Researcher: The binder, an antibody Fv, covers a largely helical surface of Barrier-to-autointegration factor-like protein from Percomorphaceae, where acidic and basic side chains lie close together.

The target sequence is MAGFLLFHRPSSQRGPSCSSRCFPGLSMSSTTQKHRDFVGEPMGDKSVTALSGIGATLGEKLRQQGFDKAYVVLGQFLLLKKDPEMFSEWLKDASGANGRQAAVCTQCLREWSDAFL

The starting antibody is VH: QVQLQQSGPRLVRPSQTLSLTCAISGDSLSKSYRRWSWIRQSPSRGLEWLGRTTVYYTIRNDYAVSVKSRITVNPDTSRNQFTLQLNSVTPEDTALYYCARRGPFRPFLPSDAFAYWGQGTLVTVSS VL: QSALTQPASVSGSPGQSITISCTGTSSDVENLIDVNWYQQHPDKAPKVLLYEDDERVSGVSSRFSGSKSGNTASLTISGLQAEDQADYHCSSRGSGRTIVFGGGTKLTVL

The two are predicted to dock like this:
């Protein structure tokens, strides 16, 4: 019995999507990898900084307000009815995110929620 | 194609209310991803963002601190237009007034740059 | 005074490079966030050139570039042309979900 299929996750081919199709004007090289890593699996207990667009600086500001886990930020996204404009504006207000960072994080949560919820 | 057409009086007396209308064609006021702004321009102050309305389940308005006590921006979804009301005007409110919409640089979450502008309305406040 | 400070005027000769600065100088703009640059020819509405600090609007010449360091943003125009003679404005996110503009810069092409 060859165990070669255990190295292939069939579900991973169904999960990840290319965020560049949603945001054609954005540079996606490093963001695309972080984005793919996040949306390709359940988020579990991942830190807020695992979210695409959320680095150490933004993550610390969110952590100070009790948003220390990615799932807490997902909770806020869901409370705002998955509305991208309301969530993006909340994120800018809460963390000081710029427009690009807010758009990337919003798309990350939208894609994750479409795949797993 | 998106077009913003302004209308309203061009002369207003001091202490009265300045009222302008921006009619929208080629787009819908009630889309949740749109923000509709008023901006004015004068030689002494340059460009000045006054405020905006965002229509989403409810209406959210945001105003510049300098005019917050006197300004109202009202959406009218049935007429696909929005208005500026600026109370208690003085000659310092004389300016070229624009309505504007933020840009389409991302499909569902546009940038905060103003890519669409009305034709402008020069409003003079004097006796 | 404007929350963003720009030089009142700059000038240059055709083919030269010029830079226009935009500095946050008030409590309403403690950090420059999402700097946009507009070009305005006489009797016309402003036209956006750059958004989100350095992203060029589609169709805008690569001669226009943006940068930001600390609390100062810069618009650089290389290969200056007569048609670049205009007013230039910066904008940024202000406190309390507001938008603020600079005072504007008149560019003269000699």
């Amino acid at each position: 019995m060859a165990g070669f299929l255990l190295f292939h996750r069939p579900s991973s081919q169904r999960g990840p999507s290319c965020s560049s199709r949603c945001f054609p004007g954005l540079s996606m090289s490093s963001t695309t990898q972080k984005h793919r890593d996040f949306v390709g699996e359940p988020m579990g207990d991942k830190s807020v900084t695992a979210l695409s667009g959320i680095g150490a600086t933004l993550g610390e500001k969110l952590r100070q307000q009790g948003f220390d886990k990615a799932y807490v930020v997902l909770g806020q996204f869901l409370l705002l009815k998955k509305d991208p404009e309301m969530f993006s504006e909340w994120l800018k207000d809460a963390s000081g995110a710029n427009g690009r960072q807010a758009a990337v994080c919003t798309q990350c949560l939208r894609e994750w929620s479409d795949a797993f919820l | 194609q998106v077009q913003l057409q302004q209308s309203g009086p061009r002369l207003v007396r001091p202490s009265q209310t300045l009222s302008l209308t921006c009619a929208i064609s080629g787009d819908s006021l009630s889309k949740s991803y749109r923000r509709w702004s008023w901006i004015r321009q004068s030689p002494s102050r340059g460009l000045e963002w006054l405020g905006r309305t965002t229509v989403y389940y409810t209406i959210r308005n945001d105003y510049a601190v300098s005019v917050k006590s006197r300004i109202t921006v009202n959406p009218d979804t049935s007429r696909n237009q929005f208005t500026l009301q600026l109370n208690s005007v003085t000659p310092e409110d004389t300016a070229l007034y624009y309505c504007a919409r933020r840009g389409p640089f991302r499909p569902f979450l546009p940038s905060d740059a103003f890519a669409y502008w009305g034709q402008g309305t020069l409003v003079t406040v004097s006796s | 005074q404007s929350a963003l400070t720009q030089p009142a005027s700059v000038s240059g000769s055709p083919g030269q490079s010029i830079t226009i600065s935009c500095t946050g100088t008030s409590s309403d703009v403690e950090n420059l966030i999402d700097v946009n640059w507009y070009q305005q020819h006489p009797d016309k509405a402003p036209k956006v050139l750059l958004y989100e600090d350095d992203e060029r609007v589609s169709g805008v010449s690569s001669r226009f570039s943006g940068s930001k360091s600390g609390n100062t943003a810069s618009l650089t125009i290389s290969g200056l042309q007569a048609e670049d003679q205009a007013d230039y404005h910066c904008s940024s996110r202000g406190s309390g979900r507001t938008i603020v503009f600079g005072g504007g810069t008149k560019l003269t092409v000699l």

Modeller: The structures and binding effects here all come from calculation, with no measurement behind them. H: and L: mark heavy- and light-chain residues, target residues have no prefix, and numbering runs sequentially along each chain. Each mutant is made from and compared with the reference, the best design so far.

Researcher: What does L:R93W/L:R97E do? In CDR-L3, L:R93 rests against K92 and L:R97 forms a salt bridge with D93.

Modeller: It underperforms badly in silico, and no reliable pose emerges. Glutamate beside D93 could turn attraction into repulsion, but the pair does not separate that from the tryptophan's effect.

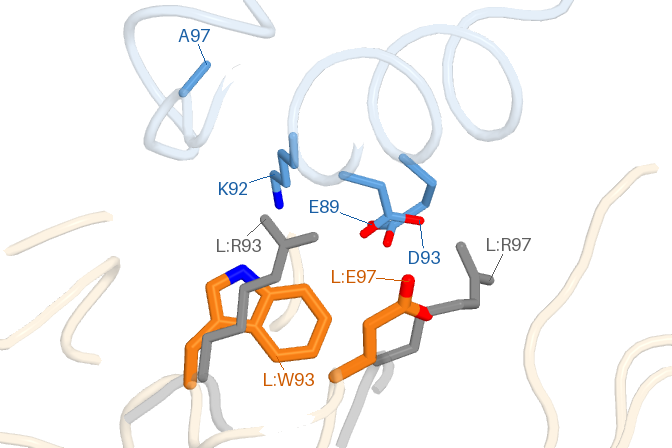
L:R93W/L:R97E near E89, K92 and D93, with old side chains gray, new ones orange and target residues blue. Dashes in these pictures mark polar contacts in a single prediction; only those that persist from model to model count as bonds in the text.

Researcher: And H:R102Q/H:R106E in CDR-H3? H:R102 sits near the similarly charged K92, and H:R106 touches A103.

Modeller: The calculation strongly disfavors it. The antibody cannot be placed with confidence, so contacts offer no explanation. Losing positive charge near an acidic patch is one possibility.

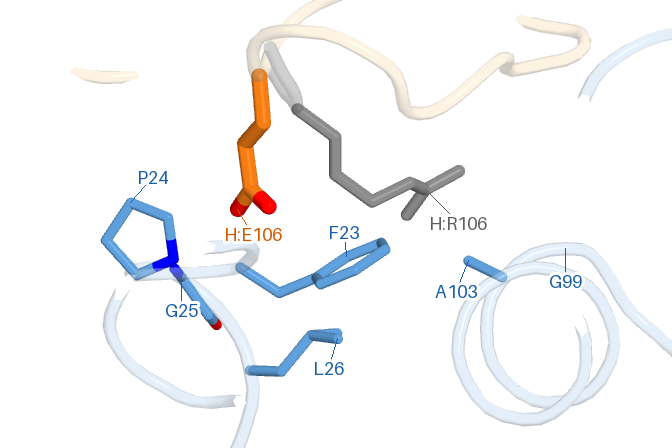
H:R106E, laid onto the reference pose, near L26, G99 and A103.

Researcher: H:D112, also in CDR-H3, has a salt bridge to K92 but lies close to E89. What about H:D112N?

Modeller: It is predicted to impair binding severely, again without a dependable pose. Asparagine keeps the size and drops the charge, suggesting that in this design attraction to K92 outweighs repulsion from E89.

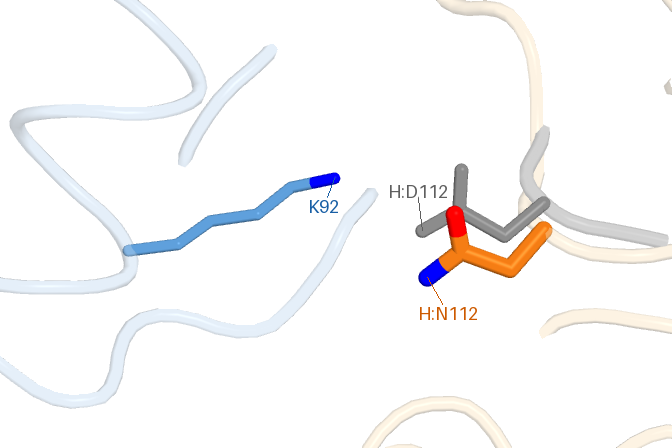
H:D112N, laid onto the reference pose, beside K92.

Researcher: How does H:P104H/H:L109S fare? In that same loop, H:P104 has no consistent contact, while H:L109 lies against P84, E85, S88 and A103.

Modeller: It outperforms the start in silico and becomes the reference. H:S109 still touches A103 and hydrogen-bonds to K92 and the G99 backbone, while H:H104 only grazes E85. The H:P110 backbone also gains a hydrogen bond to K92. A small polar residue may let the loop settle better, though neither substitution can take the credit alone.

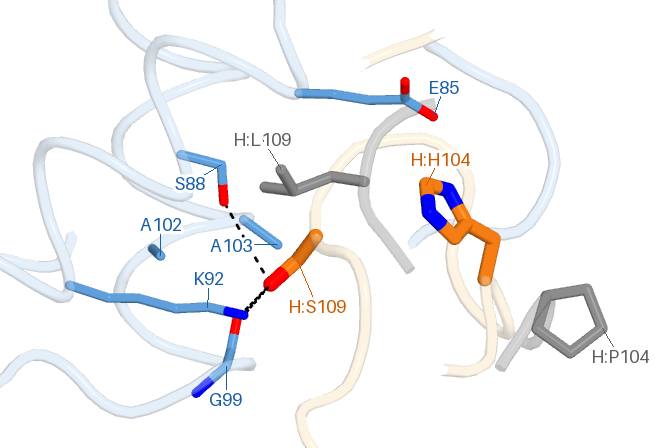
H:P104H/H:L109S near E85, K92, G99 and A103, with the old binder laid onto the new pose.

Researcher: In CDR-H1, H:R35 now forms salt bridges with E89 and D93. What happens with H:R35L?

Modeller: The modelled interaction gets stronger, and the substitution is carried forward. Leucine rests on E89, and neighboring H:R34 gains a salt bridge to E85, although H:Y56 loses its hydrogen bond to D83. The rearranged contacts may repay the lost bridges, which on an exposed surface are often worth less than they look.

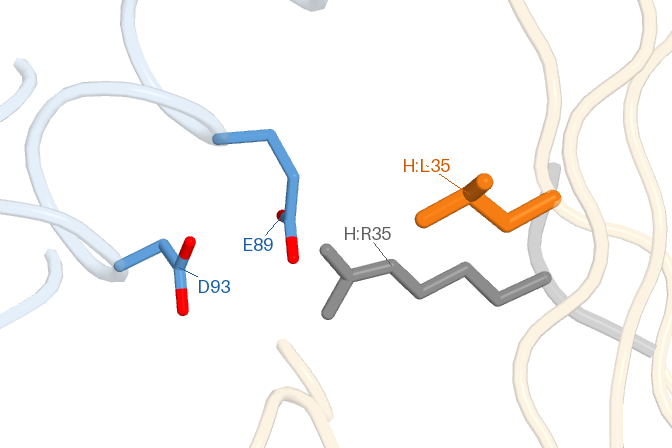
H:R35L beside E89 and D93.

Researcher: H:R106 in CDR-H3 now touches the target's L26. What of H:R106S?

Modeller: It is level by the score, so the reference stays. Serine just brushes A103, while H:F108 trades R110 for A103 and T106. The long arginine side chain seems dispensable here.

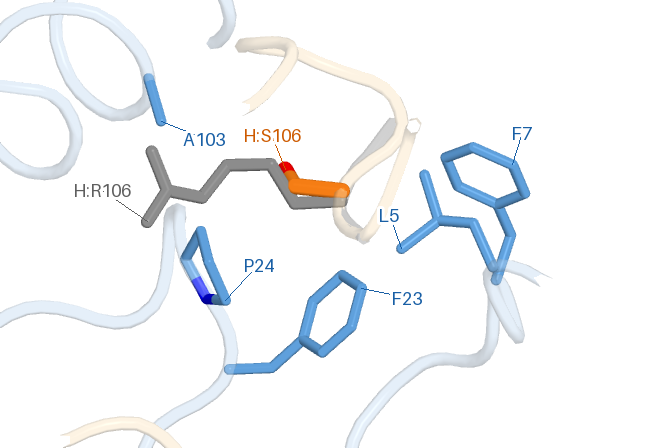
H:R106S near F23, P24 and A103, with the old binder laid onto the new pose.

Researcher: And H:Y33H, where the CDR-H1 tyrosine leans on E85 and M86?

Modeller: Predicted binding is about the same, and tyrosine stays. Histidine hydrogen-bonds to D83, and H:L35 picks up contacts with E85 and M86. One set of contacts apparently replaces another of similar value.

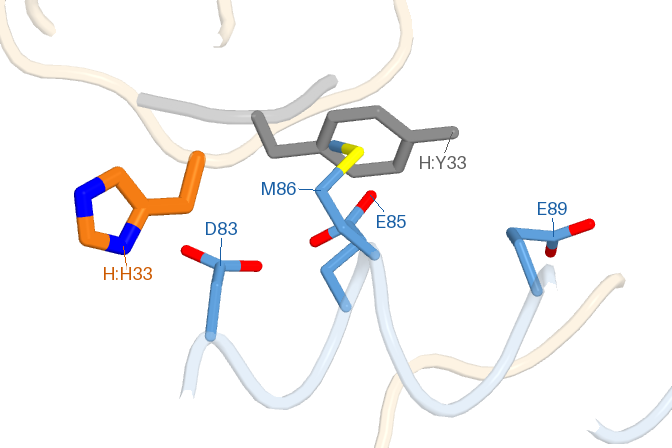
H:Y33H among D83, E85, M86 and E89.

Researcher: H:P110 in CDR-H3 contacts E85. How does H:P110V compare?

Modeller: It is superior by the score and becomes the reference. Valine touches both E85 and E89, with a backbone hydrogen bond to K92. H:Y33 gains a hydrogen bond to E89 and H:F108 reaches A103, though H:R102 loses a salt bridge to E85. Releasing proline's backbone constraint may help the loop fit the helix.

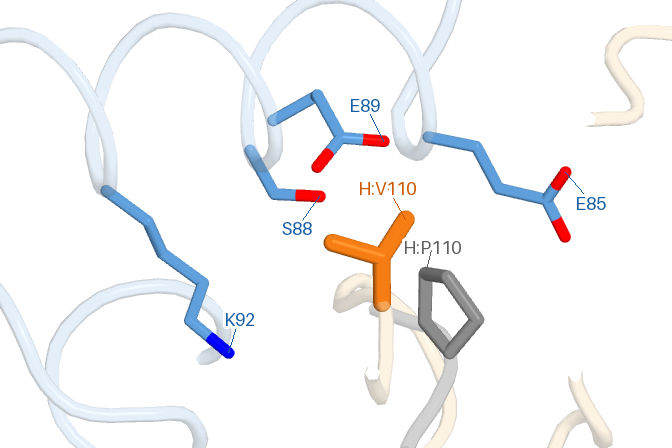
H:P110V beside E85, S88, E89 and K92.

Researcher: What about H:S109W? That serine touches A103 and hydrogen-bonds to the G99 backbone.

Modeller: The modelled interaction gets much weaker. Tryptophan spreads across G99, R100 and A103 without that hydrogen bond, and H:R106 loses contact with R100 and A103. The ring probably crowds a spot suited to something small.

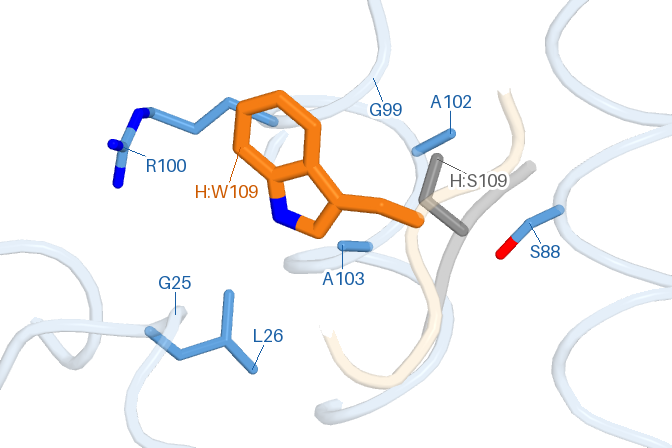
H:S109W near G99, R100, A102 and A103.

Researcher: Its neighbor H:F108 covers A103, T106 and Q107. What does H:F108G do?

Modeller: It is inferior by the score. Glycine makes only faint contact with P84 and T106. The likely cost is lost nonpolar packing against the helix, perhaps along with a floppier loop.

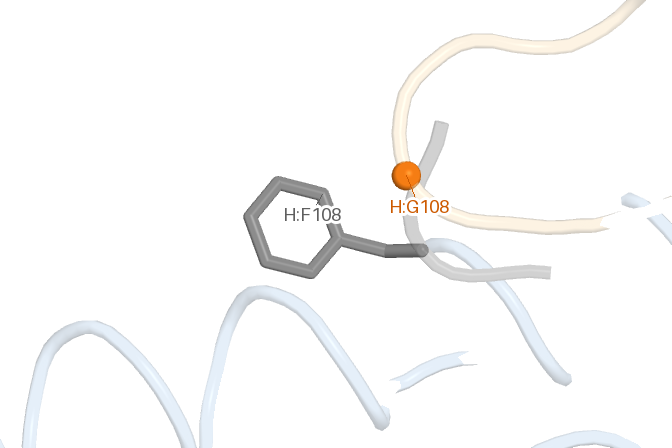
H:F108G, with the old binder laid onto the new pose and no target residue close enough to draw.

Researcher: And L:R93W alone? This CDR-L3 arginine now bridges to E89 and D93 while lying against the positive K92.

Modeller: It is heavily disfavored by the calculation. Tryptophan touches E89 and K92 but cannot form either salt bridge. New bridges from H:R52, H:R102 and H:D112 do not rescue the mutant, which suggests that positive charge matters at this particular position.

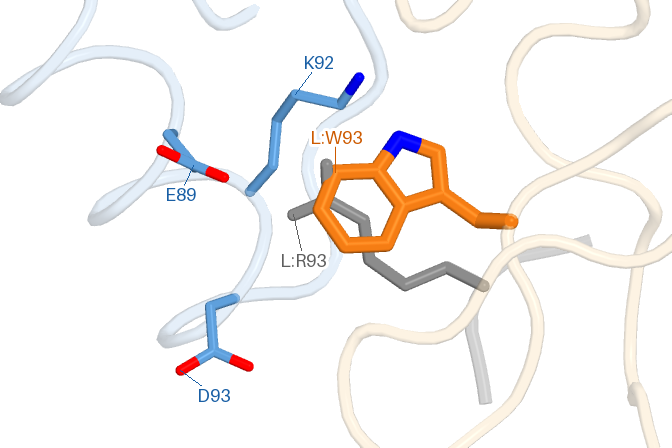
L:R93W beside E89, K92 and D93.

Researcher: What follows from H:L35R/H:R106E? H:L35 now scarcely reaches E89, and H:R106 lies against A103 and the like-charged R100.

Modeller: The mutant underperforms by a wide margin in silico. H:R35 regains its bridges to E89 and D93, but H:E106 has no stable contact, and H:Y33 and H:Y57 each lose a hydrogen bond. Undoing the favorable leucine substitution plausibly contributes, so the glutamate's share is unclear.

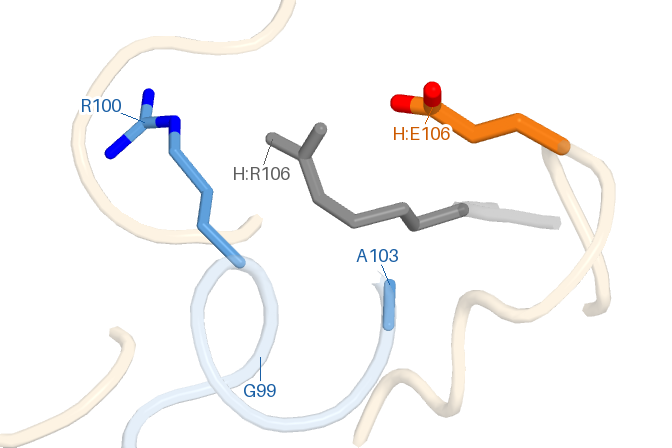
H:R106E near G99, R100 and A103.

Researcher: In CDR-H2, H:Y57 touches K81 and M86 and hydrogen-bonds to the backbone of the target's L79. How about H:Y57I?

Modeller: The calculation has no real preference, and the reference stands. Isoleucine keeps the K81 and M86 contacts without the hydrogen bond, so that bond seems to add little.

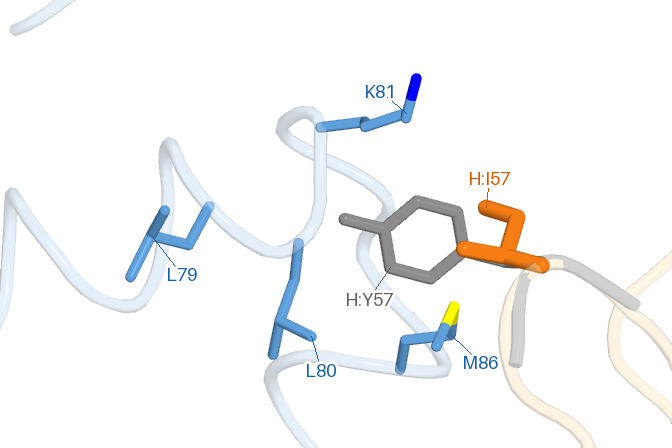
H:Y57I near L79, L80, K81 and M86.

Researcher: And H:R34Y, at the CDR-H1 arginine that forms a salt bridge with E85?

Modeller: It is predicted to impair binding. Tyrosine contacts E85, M86 and E89 and hydrogen-bonds to the E85 backbone, but the pose shifts and H:Y33 loses interactions with those same residues. The new ring appears to displace its neighbor while giving up the salt bridge.

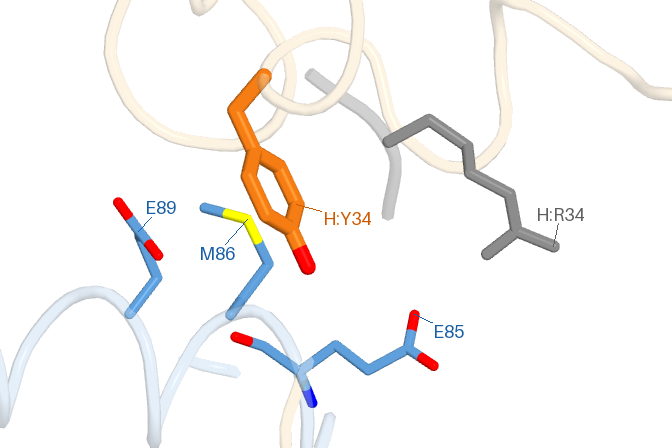
H:R34Y near E85, M86 and E89, with the old binder laid onto the new pose.

Researcher: How does H:F108L/L:E55D compare? H:F108 rests on A103, T106 and Q107, and L:E55 in CDR-L2 bridges to R100.

Modeller: It roughly ties in silico and is not carried forward. Leucine keeps those contacts, adding P84 and a backbone hydrogen bond to T106, while aspartate keeps the bridge. Each probably preserves the chemistry that counts.

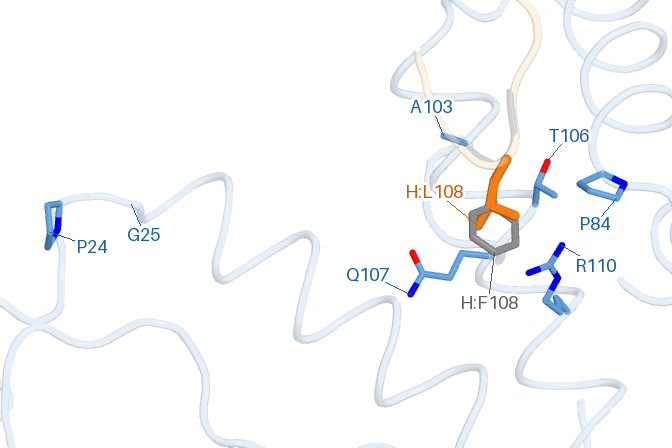
H:F108L near P84, A103, T106 and Q107.

Researcher: What about H:S109D, replacing the serine that meets A103 and the G99 backbone?

Modeller: It is far inferior by the score. Aspartate still touches A103, but the G99 hydrogen bond disappears, and H:Y33 loses its hold on E89. Partly burying a charge is probably costly, so modest size alone seems insufficient.

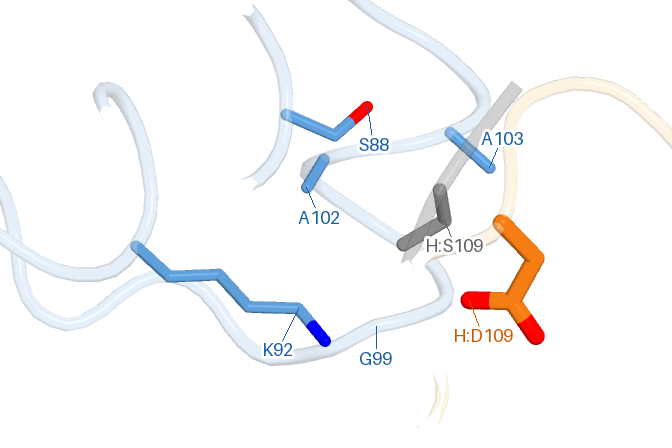
H:S109D near S88, K92, G99 and A103.

Researcher: Which design is best overall?

Modeller: The one carrying H:R35L/H:P104H/H:L109S/H:P110V, with the light chain unchanged. It far outperforms the start in silico, and its interface is predicted with confidence.

Its sequence is VH: QVQLQQSGPRLVRPSQTLSLTCAISGDSLSKSYRLWSWIRQSPSRGLEWLGRTTVYYTIRNDYAVSVKSRITVNPDTSRNQFTLQLNSVTPEDTALYYCARRGHFRPFSVSDAFAYWGQGTLVTVSS VL: QSALTQPASVSGSPGQSITISCTGTSSDVENLIDVNWYQQHPDKAPKVLLYEDDERVSGVSSRFSGSKSGNTASLTISGLQAEDQADYHCSSRGSGRTIVFGGGTKLTVL

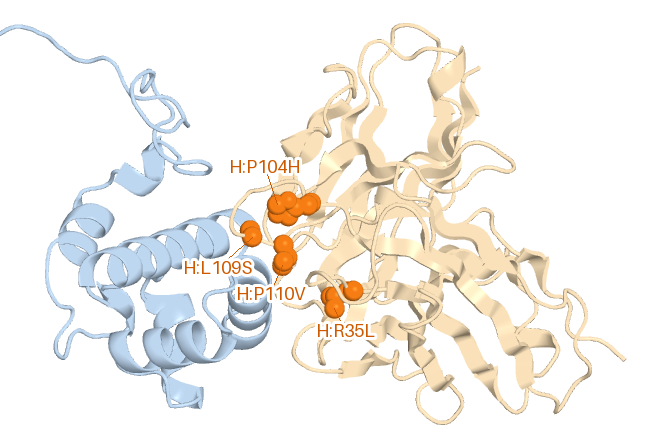
The whole final complex, with the target pale blue, the binder pale orange and side chains that differ from the start as orange spheres.

Researcher: What does this target want from a binder?

Modeller: The predictions favor arginines facing the acidic stretch of E85, E89 and D93, with the clearest support for H:R34 and L:R93, alongside H:R102 and L:R97. Acidic L:D34 and L:E55 answer K92 and R100. Not every possible salt bridge helps, since leucine is preferred to arginine at H:35.

In CDR-H3, they favor a small, neutral hydrogen-bonding residue at H:109, valine over proline at H:110, and a sizable hydrophobic side chain at H:108. There is more latitude at H:33, H:57 and H:106, which tolerate histidine, isoleucine and serine respectively.

They argue against bulk or negative charge at H:109, glycine at H:108, aromatic replacements for H:R34 or L:R93, and neutralizing H:D112, at least in the starting design. Glutamate at H:106 or L:97 is also suspect, though each appears only alongside another substitution.